Mutations in a minibinder against bacterial phosphoglycerate mutase

The starting design was a helical minibinder of 63 residues that the calculation could not place reliably on its target, a bacterial phosphoglycerate mutase. All structures and binding outcomes described here were computed, and none was measured.

Target sequence: MANENSTSQKNNPAEKQDEKSTILVLVRHGNTATTGKVLPGRARGLDLSDDGKAQAEEVADRISTIENIAAIYASPLERAQQTAAPLGKRLNLEIRTSDLLYECDFGDWTGQELKELYKLPGWNQVQRSPSLFRFPNGESFVEMAERMSKFVELVQKSHRGQVVVAFSHADPIKTLLCSALGMHLDMFQRLVIATCSVSAISFASGGTLVLGSNWQKDFSIKAP

Starting binder sequence: MKELLERIRQMQLQATNAKEMFEALDELRDAAEASGGEPEYMAVIRELDRLYKRRIELYVGIG

Predicted starting complex, target first:
Amino acid sequence: MANENSTSQKNNPAEKQDEKSTILVLVRHGNTATTGKVLPGRARGLDLSDDGKAQAEEVADRISTIENIAAIYASPLERAQQTAAPLGKRLNLEIRTSDLLYECDFGDWTGQELKELYKLPGWNQVQRSPSLFRFPNGESFVEMAERMSKFVELVQKSHRGQVVVAFSHADPIKTLLCSALGMHLDMFQRLVIATCSVSAISFASGGTLVLGSNWQKDFSIKAP
Amino acid sequence: MKELLERIRQMQLQATNAKEMFEALDELRDAAEASGGEPEYMAVIRELDRLYKRRIELYVGIG
Repeated sequence: MANENSTSQKNNPAEKQDEKSTILVLVRHGNTATTGKVLPGRARGLDLSDDGKAQAEEVADRISTIENIAAIYASPLERAQQTAAPLGKRLNLEIRTSDLLYECDFGDWTGQELKELYKLPGWNQVQRSPSLFRFPNGESFVEMAERMSKFVELVQKSHRGQVVVAFSHADPIKTLLCSALGMHLDMFQRLVIATCSVSAISFASGGTLVLGSNWQKDFSIKAP
Repeated sequence: MKELLERIRQMQLQATNAKEMFEALDELRDAAEASGGEPEYMAVIRELDRLYKRRIELYVGIG
């Protein structure tokens, strides 16, 4: 009896407004010359490669199919701004810069080659218990996760019921997806976020849904 | 040349940690560079570059 009333209530205009989700679309910046080779952190002057520029145009085409995008946010770093720019042009929306979207501050590890990181003090802690690790002269993974949570708060307050696109970096996006899934922060490295991949999270009063992660133009799974 | 590619495949099956993996890749790159006059040198180098990228994703987990 009451169940049929809830179905009718689902079509109630006030309940439809209250059930409207806020959708955050997350994009990792495109390739740079150092992607996959160096831990870039917040180093300036790391521009998109030609491949990265092509990725930025392609992802803008895909995201432009979403109706009524309300805003575009991007990390202050050049590679994120450059990845966001094609979408901004297509939608005639300004790119809003947010410090909350920065790459992790890797501190003293900044600029190190990725293949050499296993030699550094703290390597095992980063791999096993990142939630307990702070980069010397940098930030902790907890601090990075906290500022991404603050970005979600901003989106939920300022863009209730809207679609927002944010351009950021692999580790911040992984930690936000980790949080949205209820995964312990120590597990964030289990997620793969490719350059110019698209992930999406829906926030509603009824709960949070990860709509997808690491969407790429084509399936691209290579044999080991 | 084919021997180097097979050694790469065997390394992928046997390495158990980042140290073993990247040391093995460095050794294979050195061997391929020592063979640098051969027509297939660039194919081996491209495969090694692909493997570095893939293994960084699997063993490093940040960046």

Each mutant was made from, and compared with, the best design up to that point, called the parent sequence.

Arginine in place of Tyr59, in the binder's third helix, was predicted to be harmful. It exchanged an aromatic ring for a flexible, positively charged side chain, but neither design had a dependable pose, so contacts could not explain the result.

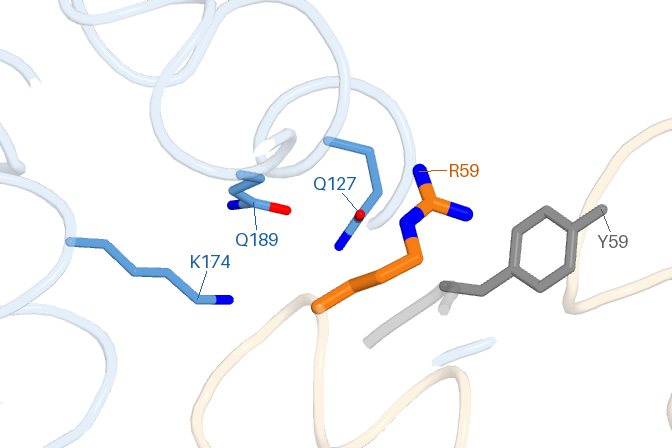
Arginine (orange) in place of Tyr59 (gray), with the parent overlaid on the mutant's pose and target Gln127, Lys174 and Gln189 in blue. These views use one predicted model apiece and draw its polar contacts as dashes; some don't hold up in repeat predictions, and the text doesn't count them.

Arginine in place of Gly63, at the binder's C terminus, also reduced predicted binding. Placement remained uncertain, leaving it unclear whether bulk, charge or lost flexibility was responsible.

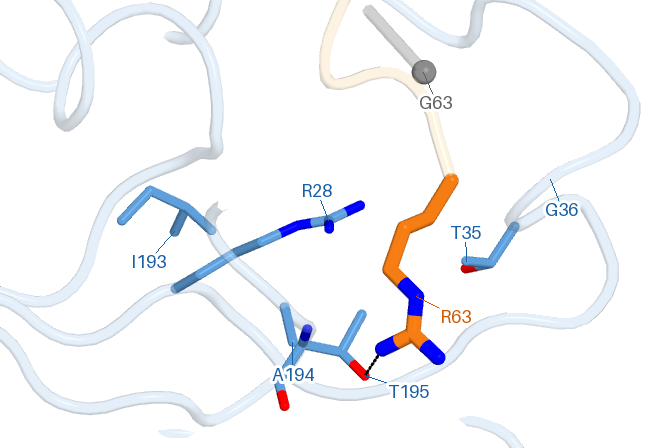
Arginine in place of Gly63, with target Arg28, Thr35, Gly36 and Ile193 to Thr195.

Glutamate in place of Met42, in the third helix, was favored by the calculation and entered the parent sequence. The binder now had a defined pose, although Glu42 made no consistent contact with the target, suggesting an indirect effect.

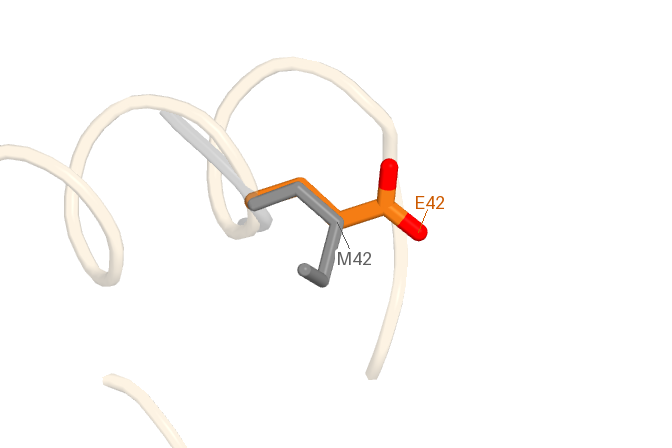
Glutamate in place of Met42, with no target residue near enough to show.

With glutamate in place of Leu13, in the first helix, predicted binding was greatly reduced. Leu13 had no regular partner on the target, yet the mutant lost its defined pose. The contacts offered no explanation.

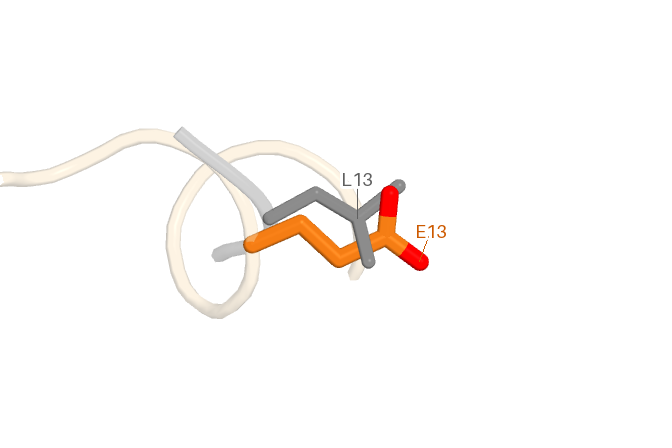
Glutamate in place of Leu13, with no target residue within drawing range.

Isoleucine in place of the neighboring Gln12 was strongly favored by the calculation and was kept. Neither residue engaged the target steadily, but the binder shifted position. Binder Phe22 now rested against target Leu114, binder Leu25 lay against target Lys37, and binder Asp26 traded a hydrogen bond to target Tyr118 for a salt bridge to target Lys115. Binder Glu23 and Tyr52 lost their packing against target Tyr118 and Lys115, respectively. The hydrophobic isoleucine may have acted by changing how the binder's helices fitted together.

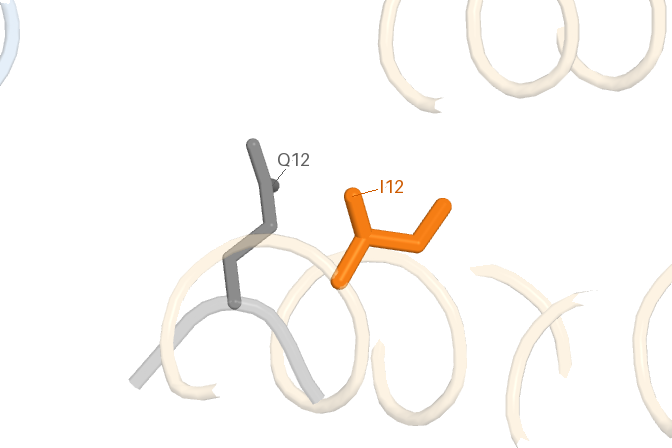
Isoleucine in place of Gln12, with the parent overlaid on the mutant's pose and no target residue nearby.

Lysine in place of Tyr52, in the third helix, was predicted to be very harmful. The tyrosine had lain against target Gly36 and hydrogen-bonded to its backbone, and the mutant had no reliable pose. Glycine leaves the backbone accessible to a flat ring, a fit that lysine probably could not reproduce.

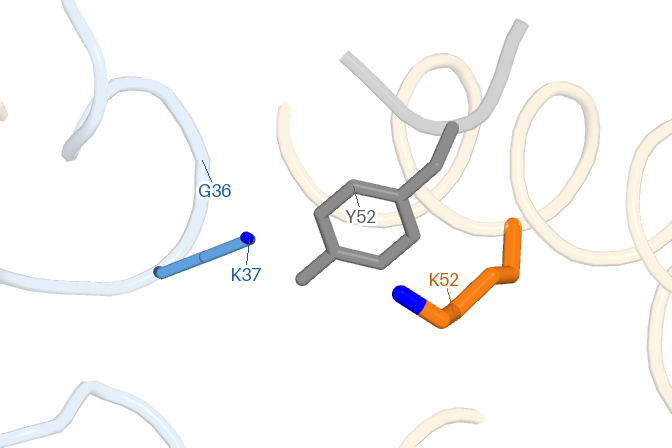
Lysine in place of Tyr52, with target Gly36 and Lys37.

Asparagine in place of Glu57 left predicted binding essentially unchanged and was not retained. A salt bridge to target Arg28 gave way to glancing contacts with target Arg28, Val192 and Ala194, suggesting that this charge pair was dispensable.

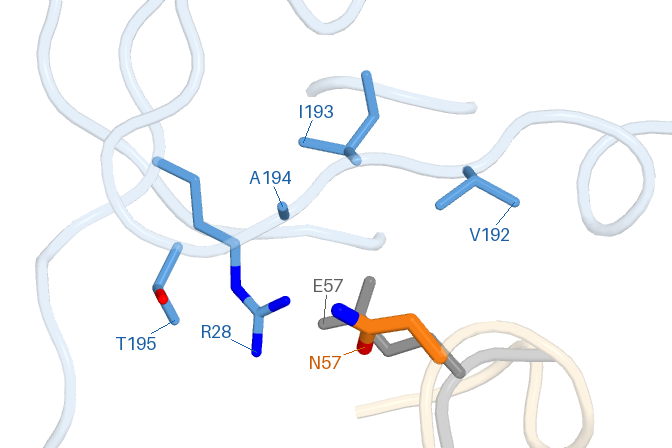
Asparagine in place of Glu57, with target Arg28 and Val192 to Thr195.

Glutamate in place of Leu13, combined with glutamate in place of Arg55, improved predicted binding, and both joined the parent sequence. Arg55 had only grazed target Lys222 and Ala223, whereas Glu55 formed a salt bridge with that lysine. The backbone of Glu13 hydrogen-bonded to the same lysine, and binder Ile62 gained packing against target Phe188. Reversing the charge beside the lysine was a plausible benefit, but neither mutation was tested alone in this parent. Glu13 had been strongly disfavored earlier, so its effect apparently depended on the surrounding sequence.

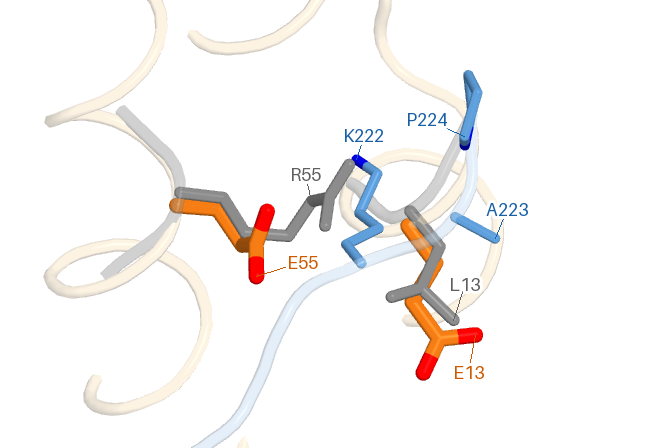
Glutamates in place of Leu13 and Arg55, with target Lys222, Ala223 and Pro224.

The calculation strongly disfavored leucine in place of Tyr52. The binder again lost its defined placement. Leucine has neither the ring nor the hydroxyl of tyrosine, so hydrophobicity alone seemed insufficient opposite target Gly36.

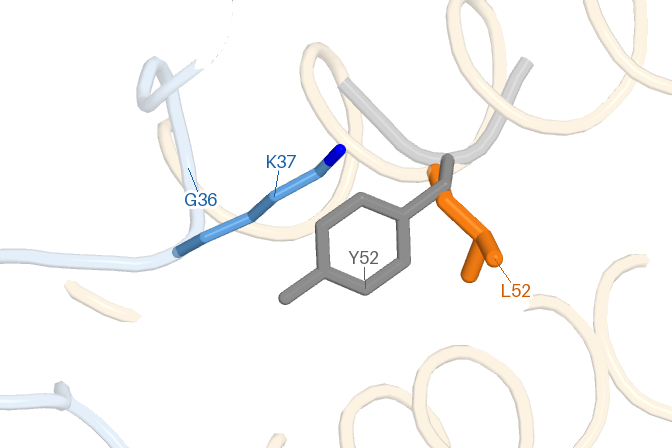
Leucine in place of Tyr52, overlaid on the parent's pose, with target Gly36 and Lys37.

Leucine in place of Glu13, together with glutamate in place of Arg29, was predicted to be harmless but brought no gain, so the parent stood. Leu13 kept the backbone hydrogen bond to target Lys222, which therefore did not require glutamate. Arg29, in the second helix, had formed a salt bridge with target Glu113 while lying near the like-charged target Lys115; Glu29 merely brushed target Lys37 and Lys115. The lost attraction and relieved repulsion may have offset each other.

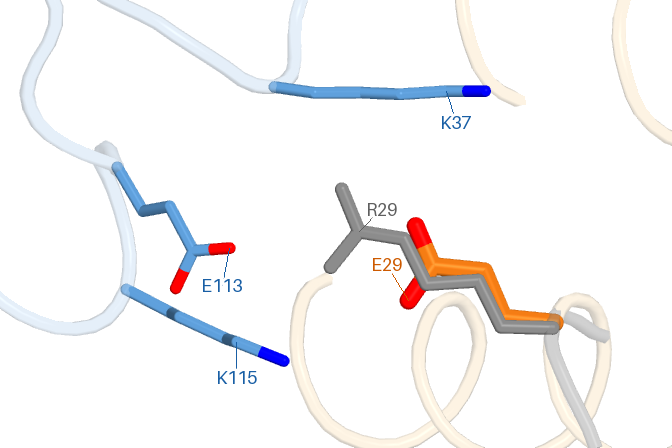
Glutamate in place of Arg29, with target Lys37, Glu113 and Lys115.

A mutant with valine in place of Ile12 and histidine in place of Tyr52 had sharply reduced predicted binding. In the parent, the Ile12 backbone hydrogen-bonded to target Lys222 and Tyr52 engaged target Gly36; the mutant could not be placed with confidence. This matched the other replacements of Tyr52, although valine may have contributed.

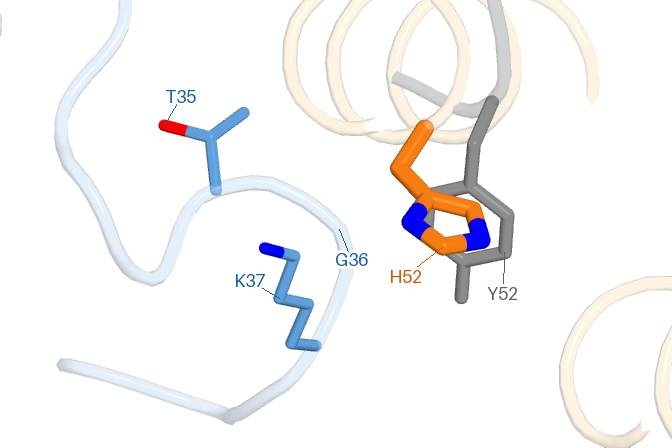
Histidine in place of Tyr52, overlaid on the parent's pose, with target Thr35, Gly36 and Lys37.

With aspartate in place of Leu25 and tryptophan in place of Glu55, predicted binding was about the same, and neither was carried forward. Asp25 kept the packing against target Lys37 and added a salt bridge to it. Trp55 gave up the salt bridge to target Lys222 but lay along target Ser220, Ile221 and Lys222. Binder Tyr52 gained packing against target Lys37, and binder Lys53 hydrogen-bonded to the backbone of target Ala33, while binder Arg29 approached the like charge of target Lys37. These gains and losses may have balanced.

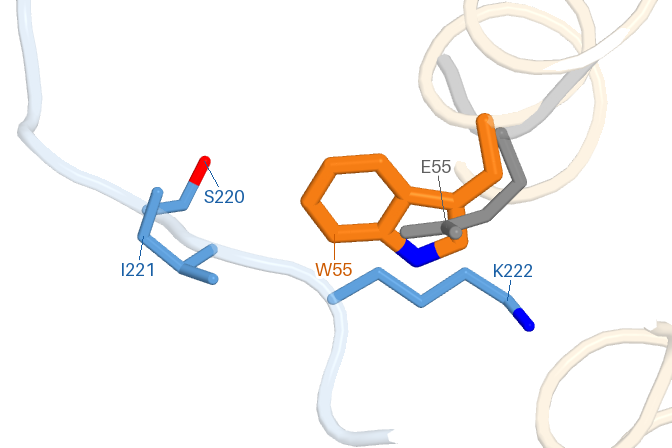
Tryptophan in place of Glu55, with target Ser220, Ile221 and Lys222.

Phenylalanine in place of Lys19, in the second helix, was predicted to be highly harmful. Lys19 had rested against target Tyr118, and the mutant had no settled pose. A rigid ring may not have fitted where the slender lysine chain did.

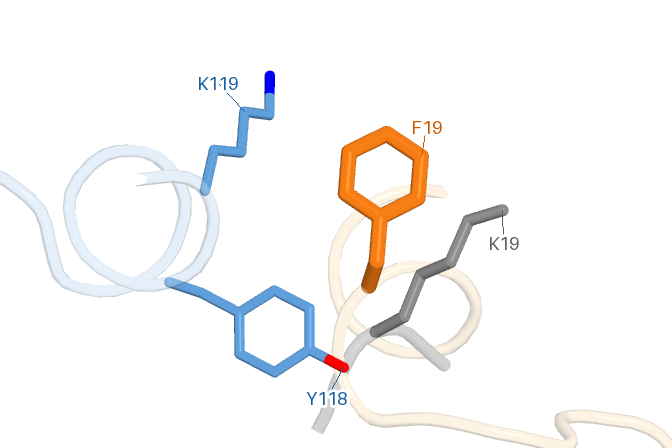
Phenylalanine in place of Lys19, with target Tyr118 and Lys119.

Tyrosine in place of Glu13, with tryptophan in place of Ile56, was heavily disfavored by the calculation. Glu13 had bonded to target Lys222 through its backbone, and Ile56 had lightly touched target Gly36; the mutant's placement was uncertain. Tryptophan may have crowded the loop around that glycine, but the two effects could not be separated.

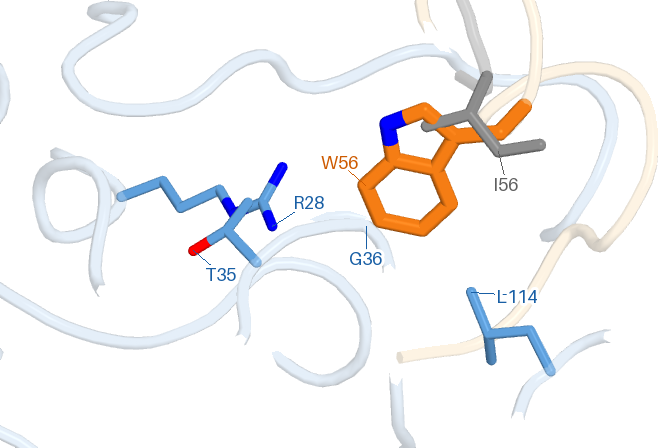
Tryptophan in place of Ile56, with target Arg28, Thr35, Gly36 and Leu114.

Glutamine in place of Ala15, in the loop after the first helix, greatly reduced predicted binding. Ala15 had just reached target Lys222, and no reliable pose survived the mutation. The larger side chain may have lacked room, although so slight a contact explained little.

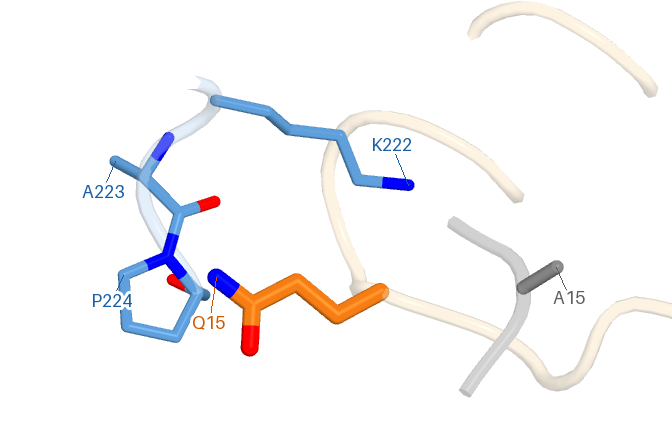
Glutamine in place of Ala15, overlaid on the parent's pose, with target Lys222, Ala223 and Pro224.

The best design overall carried isoleucine in place of Gln12 and glutamates in place of Leu13, Met42 and Arg55. Its predicted binding was greatly improved over the start, and its interface was modelled with confidence.

Final binder sequence: MKELLERIRQMIEQATNAKEMFEALDELRDAAEASGGEPEYEAVIRELDRLYKREIELYVGIG

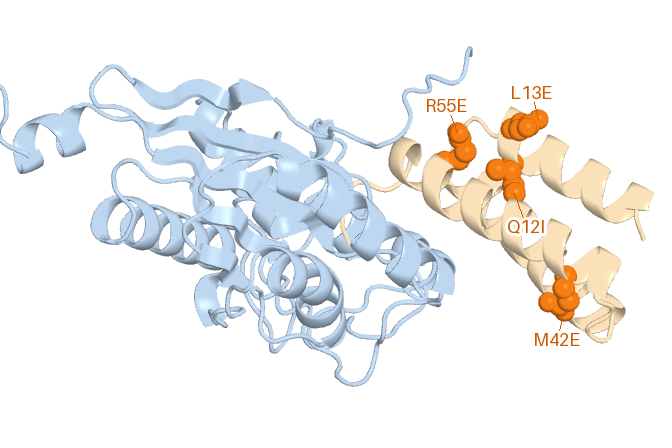
The final complex, with the target in pale blue, the binder in pale orange and side chains that differ from the start as orange spheres.

The predictions favored a binder with tyrosine at position 52, packed against target Gly36 and hydrogen-bonded to its backbone. They also preferred lysine to phenylalanine at position 19, against target Tyr118, and alanine to glutamine at position 15. Isoleucine at 12 and glutamate at 42 appeared to help indirectly. Hydrophobic contacts, untested by mutation, came from binder Phe22 against target Leu114, Lys115 and Tyr118, binder Val60 against target Leu114 and Trp123, and binder Ile62 among target Leu39, Trp123, Val126, Phe141, Phe188 and Gln189.

Around these contacts, the favored design paired opposite charges: binder Asp26, Asp49, Arg50 and Glu55 met target Lys115, Lys37, Asp51 and Lys222, respectively. Binder position 57 tolerated a neutral side chain, and positions 25, 29 and 55 tolerated change within double mutants. The predictions argued against replacing Tyr52, against adding bulk at positions 15 and 19 and, less certainly, against a large ring at position 56.